# Fitting a minibinder to a tetratricopeptide repeat protein

How can a small helical protein cover exposed tryptophans and leucines while also accommodating the arginines and glutamates beside them? That is the problem posed by this site, formed by helices and loops of a tetratricopeptide repeat protein from a Nitrososphaerota archaeon. All structures and outcomes here are computed, not measured.

Target sequence: MRVITWLDRLTDDSNLWLTAVRLEERGDLAKAITLYLEDATKCLTANSLTRAALGGSCAADCLAKGGDTENARAVYNAVARLYWESADSSIGVSVRESLWSLQEAHESFLLAGERENAETVKDLFDSLANRANPFIGDNDEFRLPSARNKITQSPTPGDGCPDVRGSAQVGMAVESFLKLYEQRRPKVTKSRVATPATTEEEVDEFDATSFIGQLG

The starting binder has 89 residues and three helices: GRDEEEFFYQFLMLEEEYREFLDDLEDLGDHGASRAYFFAIELRFDRIMARLARLAEESEDDEDFRDRVEEFFDEVHDVFDEFADRFER

The two are predicted to dock like this:
């Protein structure tokens, strides 16, 4: 992406993602939340689970900063489950991608206050990592830095709009996103990540070292 | 004005946070990346570039500072282009 191209993206009002990022940087949390959730909704409709989860996570961060803890936790919970679903769909393609998605799910469940679900995903991560260790090589603690912990930690406070509690605009955006998520939510009684996806036949088909070549 | 001193401080803090982010990307490099994580890294770049664009807008009366902000923006953008190209191969 060239400097000119990125500047064009930044000034393009039809680009919901960048518009939301810009609004958050200026402290307009209510509008930023609305646009992040609209972007996440479009991504979810297009079945782009990780892009939807990321947009939802940005909205939840803004909800938390804006004092709407209950809506933040509800959105984080949906985000965690989208990452979990992404990990399940990735297991047949890439163990590394599944592991990274489980890591994001775990962090999102913690932010949602969903302690039991966070423990479940952490156990799934550990189990999958242990089974895949001979195929990944000597990477004992393969963990990506969390985007949440390594992005600039203190967004510039928005003078004049730090509180989003009681905003009808925000409440409607959250309700709309969560409703769409619930309507498409899979009936996950048996996750592919939770079932032994590493039987001898599946392990032979999923060479973890090919993961790097498929990302290129 | 006094806001210019605050923006300069914000710029210096952003430079340090960007260097820490680059260290994290270097640690990732040889161990591969996931498509799931690529979008989170893209967000970190987008946020850094959005802050720089805001600083450039708010400092248009300080030509020397604005030039420094725009030079750093170009550096960050070039690094992002290289990162994005690795995921498109």
């Amino acid at each position: 992406m060239r400097v000119i191209t990125w500047l064009d993206r930044l000034t393009d009002d039809s680009n919901l993602w960048l518009t939301a990022v810009r609004l958050e940087e200026r402290g307009d949390l209510a509008k930023a939340i609305t646009l992040y959730l609209e972007d996440a909704t479009k991504c979810l409709t297009a079945n782009s689970l990780t892009r939807a989860a990321l947009g939802g996570s940005c909205a939840a961060d803004c909800l938390a900063k804006g004092g709407d803890t209950e809506n933040a936790r509800a959105v984080y919970n949906a985000v965690a489950r989208l990452y979990w679903e992404s990990a399940d769909s990735s297991i047949g393609v890439s163990v590394r991608e599944s592991l990274w998605s489980l890591q994001e799910a775990h962090e999102s469940f913690l932010l949602a206050g969903e302690r039991e679900n966070a423990e479940t995903v952490k156990d799934l991560f550990d189990s999958l990592a242990n089974r895949a260790n001979p195929f990944i090589g000597d990477n004992d603690e393969f963990r990506l830095p969390s985007a949440r912990n390594k992005i600039t930690q203190s967004p510039t406070p928005g003078d004049g709009c730090p509180d989003v509690r009681g905003s009808a605009q925000v409440g409607m955006a959250v309700e709309s996103f969560l409703k769409l998520y619930e309507q498409r939510r899979p009936k996950v009684t048996k996750s592919r990540v939770a079932t032994p996806a590493t039987t001898e036949e599946e392990v032979d088909e999923f060479d973890a070292t090919s993961f790097i070549g498929q990302l290129g | 004005g006094r806001d210019e001193e605050e923006f300069f401080y914000q710029f210096l803090m952003l430079e340090e946070e960007y260097r820490e982010f680059l260290d994290d990307l270097e640690d990732l490099g040889d161990h591969g990346a996931s498509r799931a994580y690529f979008f989170a890294i893209e967000l970190r770049f987008d946020r850094i570039m959005a802050r720089l664009a805001r600083l450039a807008e708010e400092s248009e009366d300080d030509e020397d500072f604005r030039d420094r902000v725009e030079e750093f923006f170009d550096e960050v953008h070039d690094v992002f282009d290289e990162f994005a190209d690795r995921f498109e191969r």

Replacements always refer to the binder, and each mutant is built on and compared with the running best.

## Mutant 1

In helix 1, Asp24 touches target Pro145. In helix 2, Tyr37 touches target Leu144, Phe39 target Thr50 and Arg51, and Met49 target Trp6. What is the predicted binding outcome of Asp24Ala + Tyr37Glu + Phe39Ile + Met49Leu?

Result: Improved binding; this becomes the running best. The binder shifts, and Glu37 packs against target Trp100 and forms a salt bridge with target Arg96. Binder Glu42 also pairs with target Arg51. These charge pairs may help, though no replacement is tested alone.

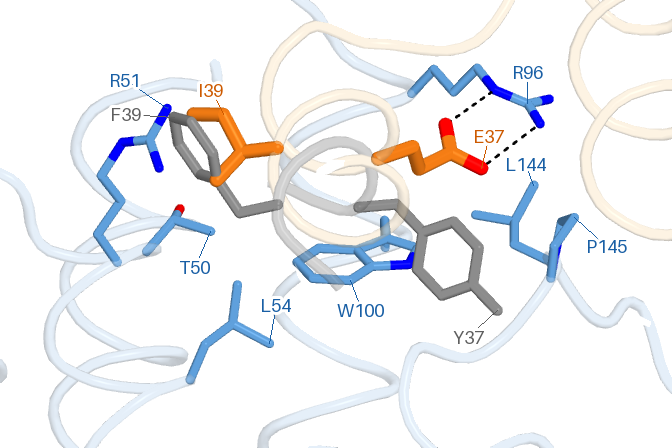
Tyr37Glu and Phe39Ile near target Arg51, Arg96 and Trp100, with old side chains gray, new ones orange and target residues blue. Dashes in these pictures mark polar contacts in a single prediction; the text counts only contacts that most of the models share.

## Mutant 2

In helix 2, Leu43 packs against target Trp17 and Leu54, and Arg51 pairs with target Glu25. His77, in helix 3, touches target Trp6. Is predicted binding preserved in Leu43Met + Arg51Lys + His77Glu?

Result: Preserved and improved, so all three carry forward. Each keeps its neighbours, although Lys51 lacks the salt bridge. Flexible methionine may fit the hydrophobic patch better, but the contacts do not settle the cause.

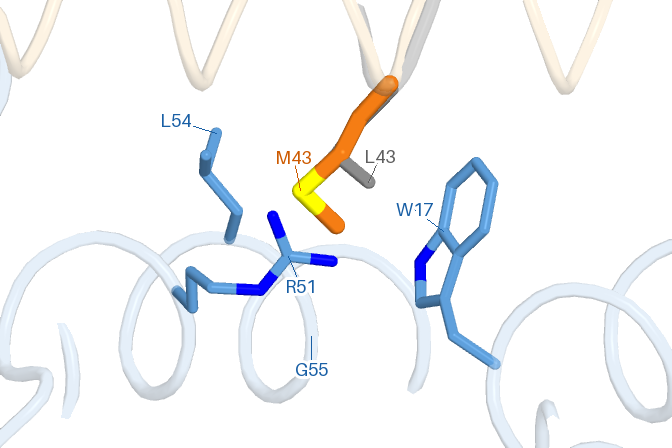
Leu43Met beside target Trp17, Arg51 and Leu54.

## Mutant 3

Loop residue Ala33 grazes target Arg96, while Ala36 of helix 2 nestles against target Thr50, Glu97 and Trp100. Does Ala33Asp + Ala36Leu show enhanced predicted affinity?

Result: No, it is greatly diminished. Asp33 finds no steady partner, Leu36 loses target Glu97, and the binder leaves target Pro145. Leucine may be too bulky here.

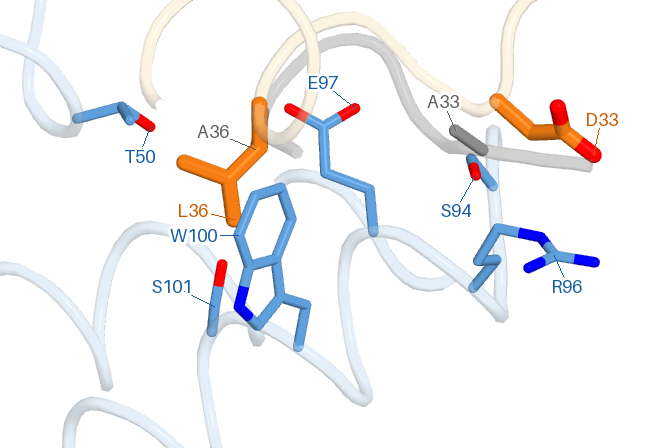
Ala33Asp and Ala36Leu near target Thr50, Arg96, Glu97 and Trp100.

## Mutant 4

In helix 2, Glu37 pairs with target Arg96 and Leu49 touches target Trp6. Does Glu37Arg + Leu49Val make the modelled association less stable?

Result: Yes, far less stable. No reliable bound arrangement emerges. Repulsion between the new arginine and target Arg96 is plausible, though valine may contribute.

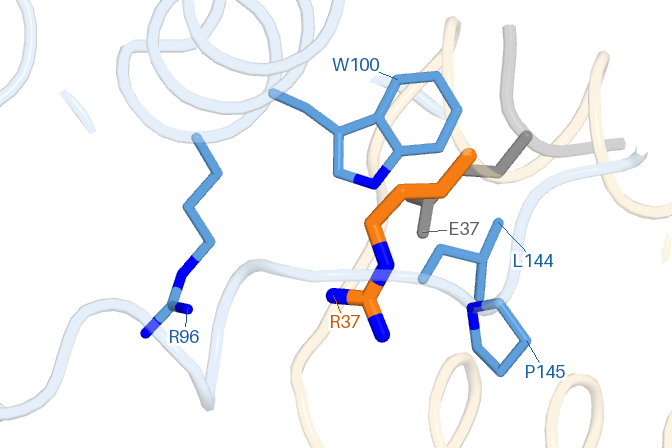
Glu37Arg near target Arg96 and Trp100.

## Mutant 5

In helix 1, Glu20 hydrogen-bonds to target loop residues 149–151 and Ala24 brushes target Pro145. In helix 2, Met43 touches target Trp17 and Leu54, and Arg54 pairs with target Glu25. Is Glu20Asp + Ala24Asn + Met43Tyr + Arg54Leu predicted to be deleterious to binding?

Result: Yes, deleterious. Tyr43 adds contact with target Arg51, but Asp20 loses the loop and Leu54 cannot form a salt bridge. The lost polar links may outweigh the new packing.

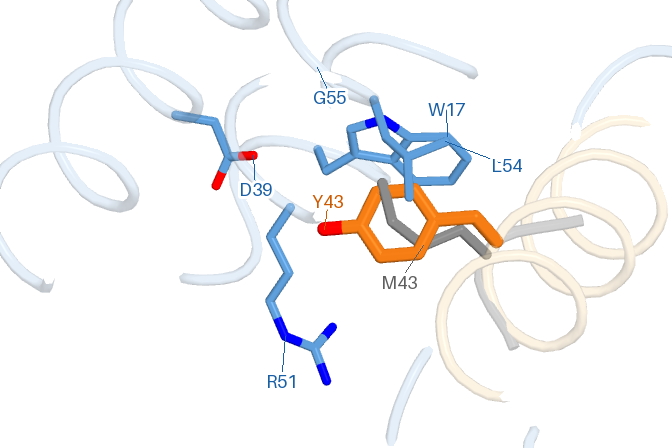
Met43Tyr among target Trp17, Arg51 and Leu54.

## Mutant 6

Ala24 and Ala33 lightly touch target Pro145 and Arg96, respectively. Ala36 meets target Thr50, Glu97 and Trp100, and Asp46, in helix 2, pairs with target Arg9. How does predicted binding respond to Ala24Asn + Ala33Gly + Ala36Gly + Asp46Gly?

Result: It is about unchanged, and the running best stays. The salt bridge and packing on target Pro145 disappear, while binder residues 34–36 hydrogen-bond to target Glu97. Gains and losses may cancel.

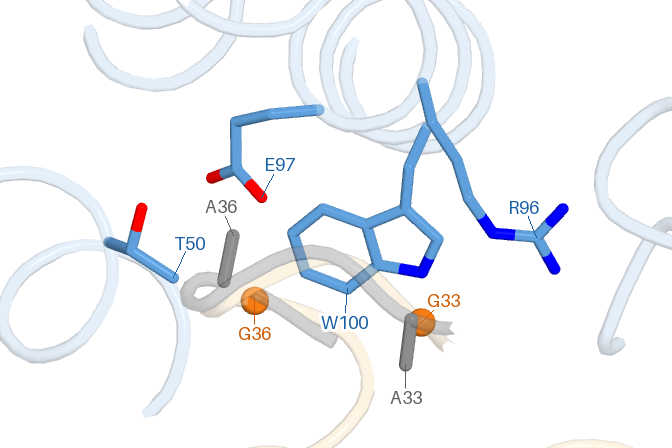
Ala33Gly and Ala36Gly near target Thr50, Arg96, Glu97 and Trp100.

## Mutant 7

In helix 2, Met43 covers target Trp17 and Leu54, and Arg44 hydrogen-bonds to the backbone of target Ser146. Is predicted binding preserved in Met43Asp + Arg44Glu?

Result: No, it is sharply reduced, and the binder cannot be placed with confidence. Burying aspartate against hydrophobic residues is probably costly, and glutamate cannot donate arginine's hydrogen bond.

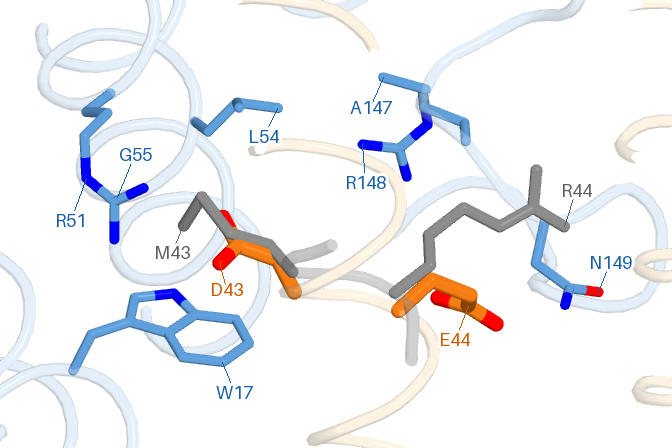
Met43Asp and Arg44Glu, laid onto the earlier design's pose, near target Trp17, Leu54 and Ala147.

## Mutant 8

Glu20 holds target residues 149–151. In helix 2, Ala40 touches target Leu54 and Trp100, and Glu57 pairs with target Arg26. Glu88, in helix 3, grazes target Ile4. Does Glu20Arg + Ala40Pro + Glu57Ser + Glu88Asp enhance predicted affinity?

Result: No, it falls steeply. Arg20 loses the loop, Ser57 the salt bridge, and Pro40 target Leu54. Proline may also distort helix 2, but the causes cannot be separated.

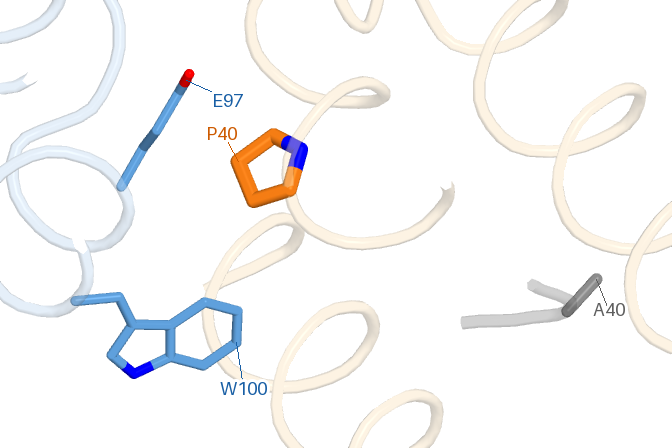
Ala40Pro near target Glu97 and Trp100, with the old binder laid onto the new pose.

## Mutant 9

In helix 2, Asp46 meets target Arg9 and Trp17, while Ala50 only skims target Leu10, Leu18, Val21 and Arg22. Does Asp46Gly + Ala50Val destabilise the modelled association?

Result: No, it becomes more stable, and this is the new running best. Val50 packs against target Val21 and Arg22 as the binder shifts, though several salt bridges go. Valine probably fills spare room, perhaps helped by glycine allowing a closer approach.

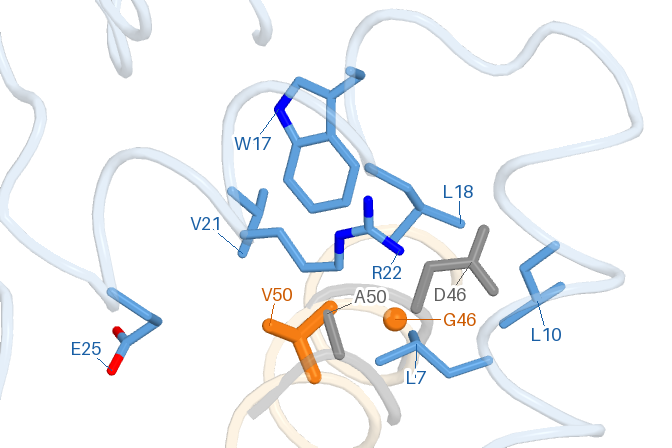
Asp46Gly and Ala50Val near target Trp17, Leu18, Val21 and Arg22.

## Mutant 10

Ser34, in the loop before helix 2, rests against target Arg96 and Glu97. Is Ser34Gln predicted to harm binding?

Result: Yes, severely. Gln34 gains a hydrogen bond to target Ser94, but the binder shifts and helix 1 loses contacts with target residues 149–151. The longer side chain seems to buy a local bond at the expense of distant ones.

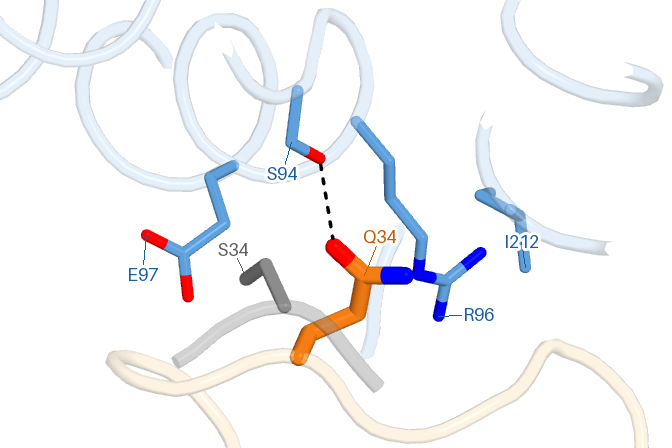
Ser34Gln beside target Ser94, Arg96 and Glu97.

## Mutant 11

Phe45, in helix 2, makes only glancing contact with target Trp6. What binding outcome is predicted for Phe45Ala?

Result: Improved binding, and the replacement is kept. Ala45 also just grazes that tryptophan, but binder Glu42 now packs against it and pairs with target Arg9. Removing the ring may let neighbours settle better.

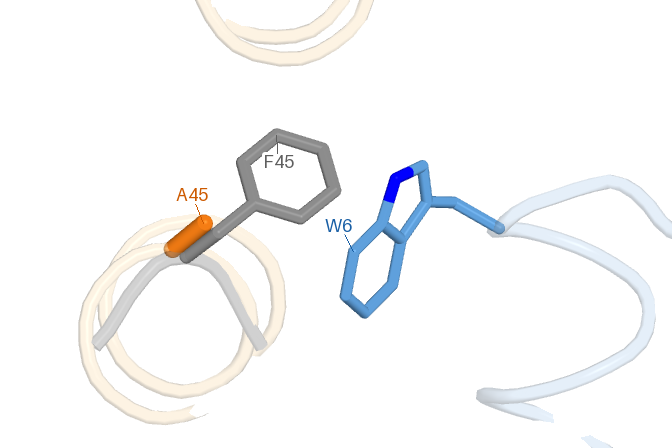
Phe45Ala beside target Trp6.

## Mutant 12

Glu16, in helix 1, touches target Ile151. Met43 contacts target Trp17, Arg51 and Leu54, and Arg44 holds target Ser146 and Asn149. Does predicted binding survive Glu16Tyr + Met43Glu + Arg44Ile?

Result: It is greatly reduced. Tyr16 and Ile44 have no steady partners, and Glu43 places a charge against target Trp17 and Leu54. As in mutant 7, positions 43 and 44 change together, so either could be responsible.

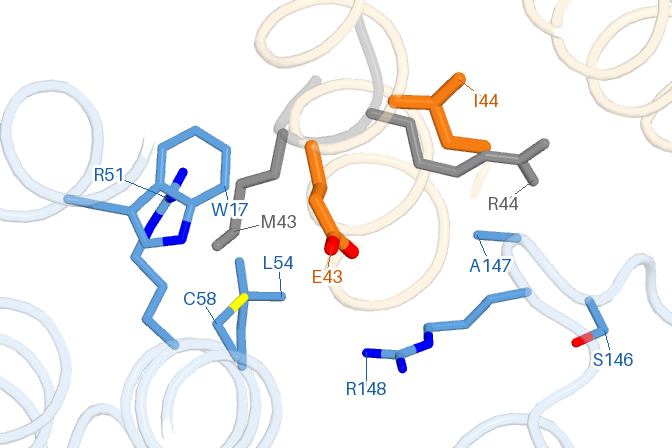
Met43Glu and Arg44Ile near target Trp17, Leu54 and Ser146.

## Mutant 13

Ala24 now packs against target Pro145, Ile39 against target Leu54, and Met43 against target Trp17, Arg51 and Leu54. Does Ala24Phe + Ile39Val + Met43Leu raise predicted affinity?

Result: No, it is much diminished. Phe24 adds target Ser146, Leu43 loses target Arg51, and binder Glu17 loses a hydrogen bond to target Asn149. These modest changes do not readily explain so large a drop.

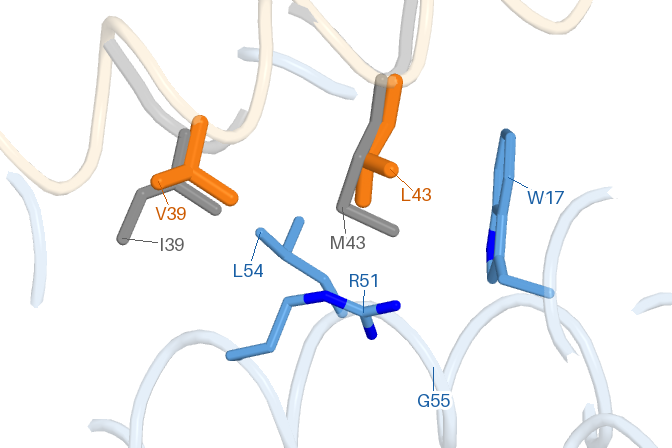
Ile39Val and Met43Leu near target Trp17, Arg51 and Leu54.

## Mutant 14

In helix 1, Met13 grazes target Ile151 and Asp27 touches target Pro145. Ala36 sits against target Thr50, Glu97 and Trp100, and Ala45 skims target Trp6. Does Met13Gln + Asp27Glu + Ala36Tyr + Ala45Leu make the modelled association less stable?

Result: Yes, much less. Tyr36 keeps the same neighbours and Leu45 packs against target Trp6, but helix 1 loosens from target Pro145 and Ile151. Added bulk at 36 or 45 may be responsible.

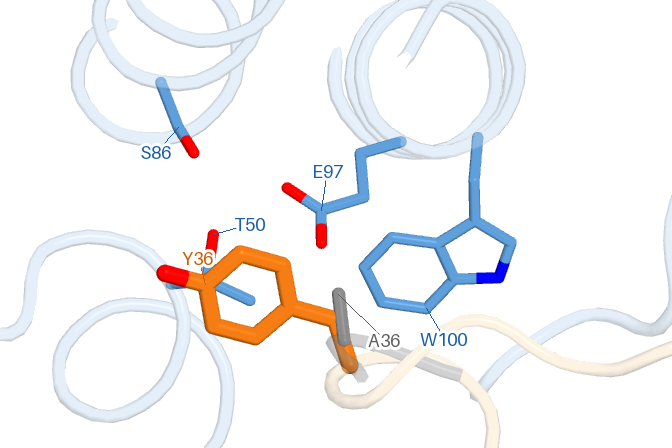
Ala36Tyr among target Thr50, Glu97 and Trp100.

## Mutant 15

In helix 2, Ala36 touches target Thr50, Glu97 and Trp100, Glu42 pairs with target Arg9, and Arg47 pairs with target Glu24. Is Ala36Ser + Glu42Ala + Arg47Tyr deleterious to predicted binding?

Result: Yes, strongly. Ser36 hydrogen-bonds to target Thr50 and Glu97, and Tyr47 reaches target Trp17. However, both salt bridges vanish and helix 1 loses loop contacts, which probably outweighs the gains.

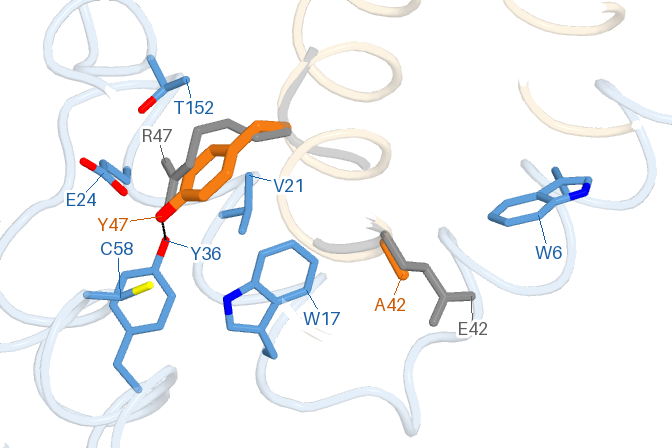
Glu42Ala and Arg47Tyr near target Trp6, Trp17, Glu24 and Tyr36.

## Mutant 16

Glu37 pairs with target Arg96, and Glu77, in helix 3, hydrogen-bonds to the backbone of target Trp6. Characterise the predicted binding outcome of Glu37Tyr + Glu77Ile.

Result: Greatly impaired binding. Tyr37 reaches target Leu144 and Pro145, and Ile77 packs against target Trp6 and Leu7. This packing apparently cannot make up for the two lost polar links.

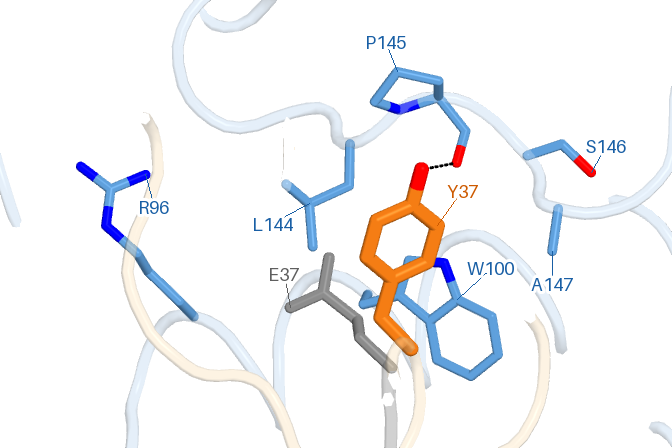
Glu37Tyr near target Arg96, Trp100, Leu144 and Pro145.

## What this target wants from a binder

The best design is mutant 11, which also carries the replacements of mutants 1, 2 and 9. It is predicted to bind far better than the start, with a confidently modelled interface.

Final sequence: GRDEEEFFYQFLMLEEEYREFLDALEDLGDHGASRAEFIAIEMRAGRILVKLARLAEESEDDEDFRDRVEEFFDEVEDVFDEFADRFER

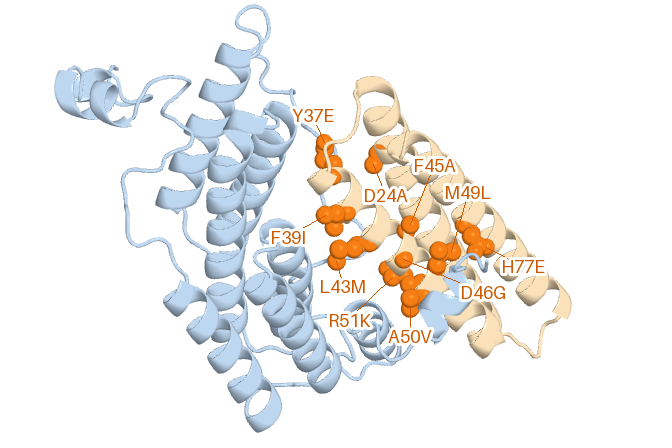
The final complex, with the target pale blue, the binder pale orange and side chains that differ from the start as orange spheres.

The predictions favor a helix 2 with a hydrophobic centre: Met43 against target Trp17 and Leu54, and Val50 against target Leu10 and Val21. Small residues suit binder positions 34, 36, 40, 45 and 46, although only 34 and 45 are tested alone.

Around that centre, they favor complementary charges: binder Glu37 for target Arg96, Glu42 for target Arg9, and Arg47 for target Glu24. Binder Glu17, Glu20 and Arg44 hold the target's 146–152 loop, while Leu49, Glu77, Phe80 and Asp81 surround target Trp6.

The predictions argue against bulk at binder positions 34, 36 and 45, acids at 43, and giving up Glu37 or Arg44, though most of this evidence comes from combined replacements. Be wary, too, of any local gain that pulls helix 1 away from the target's loop.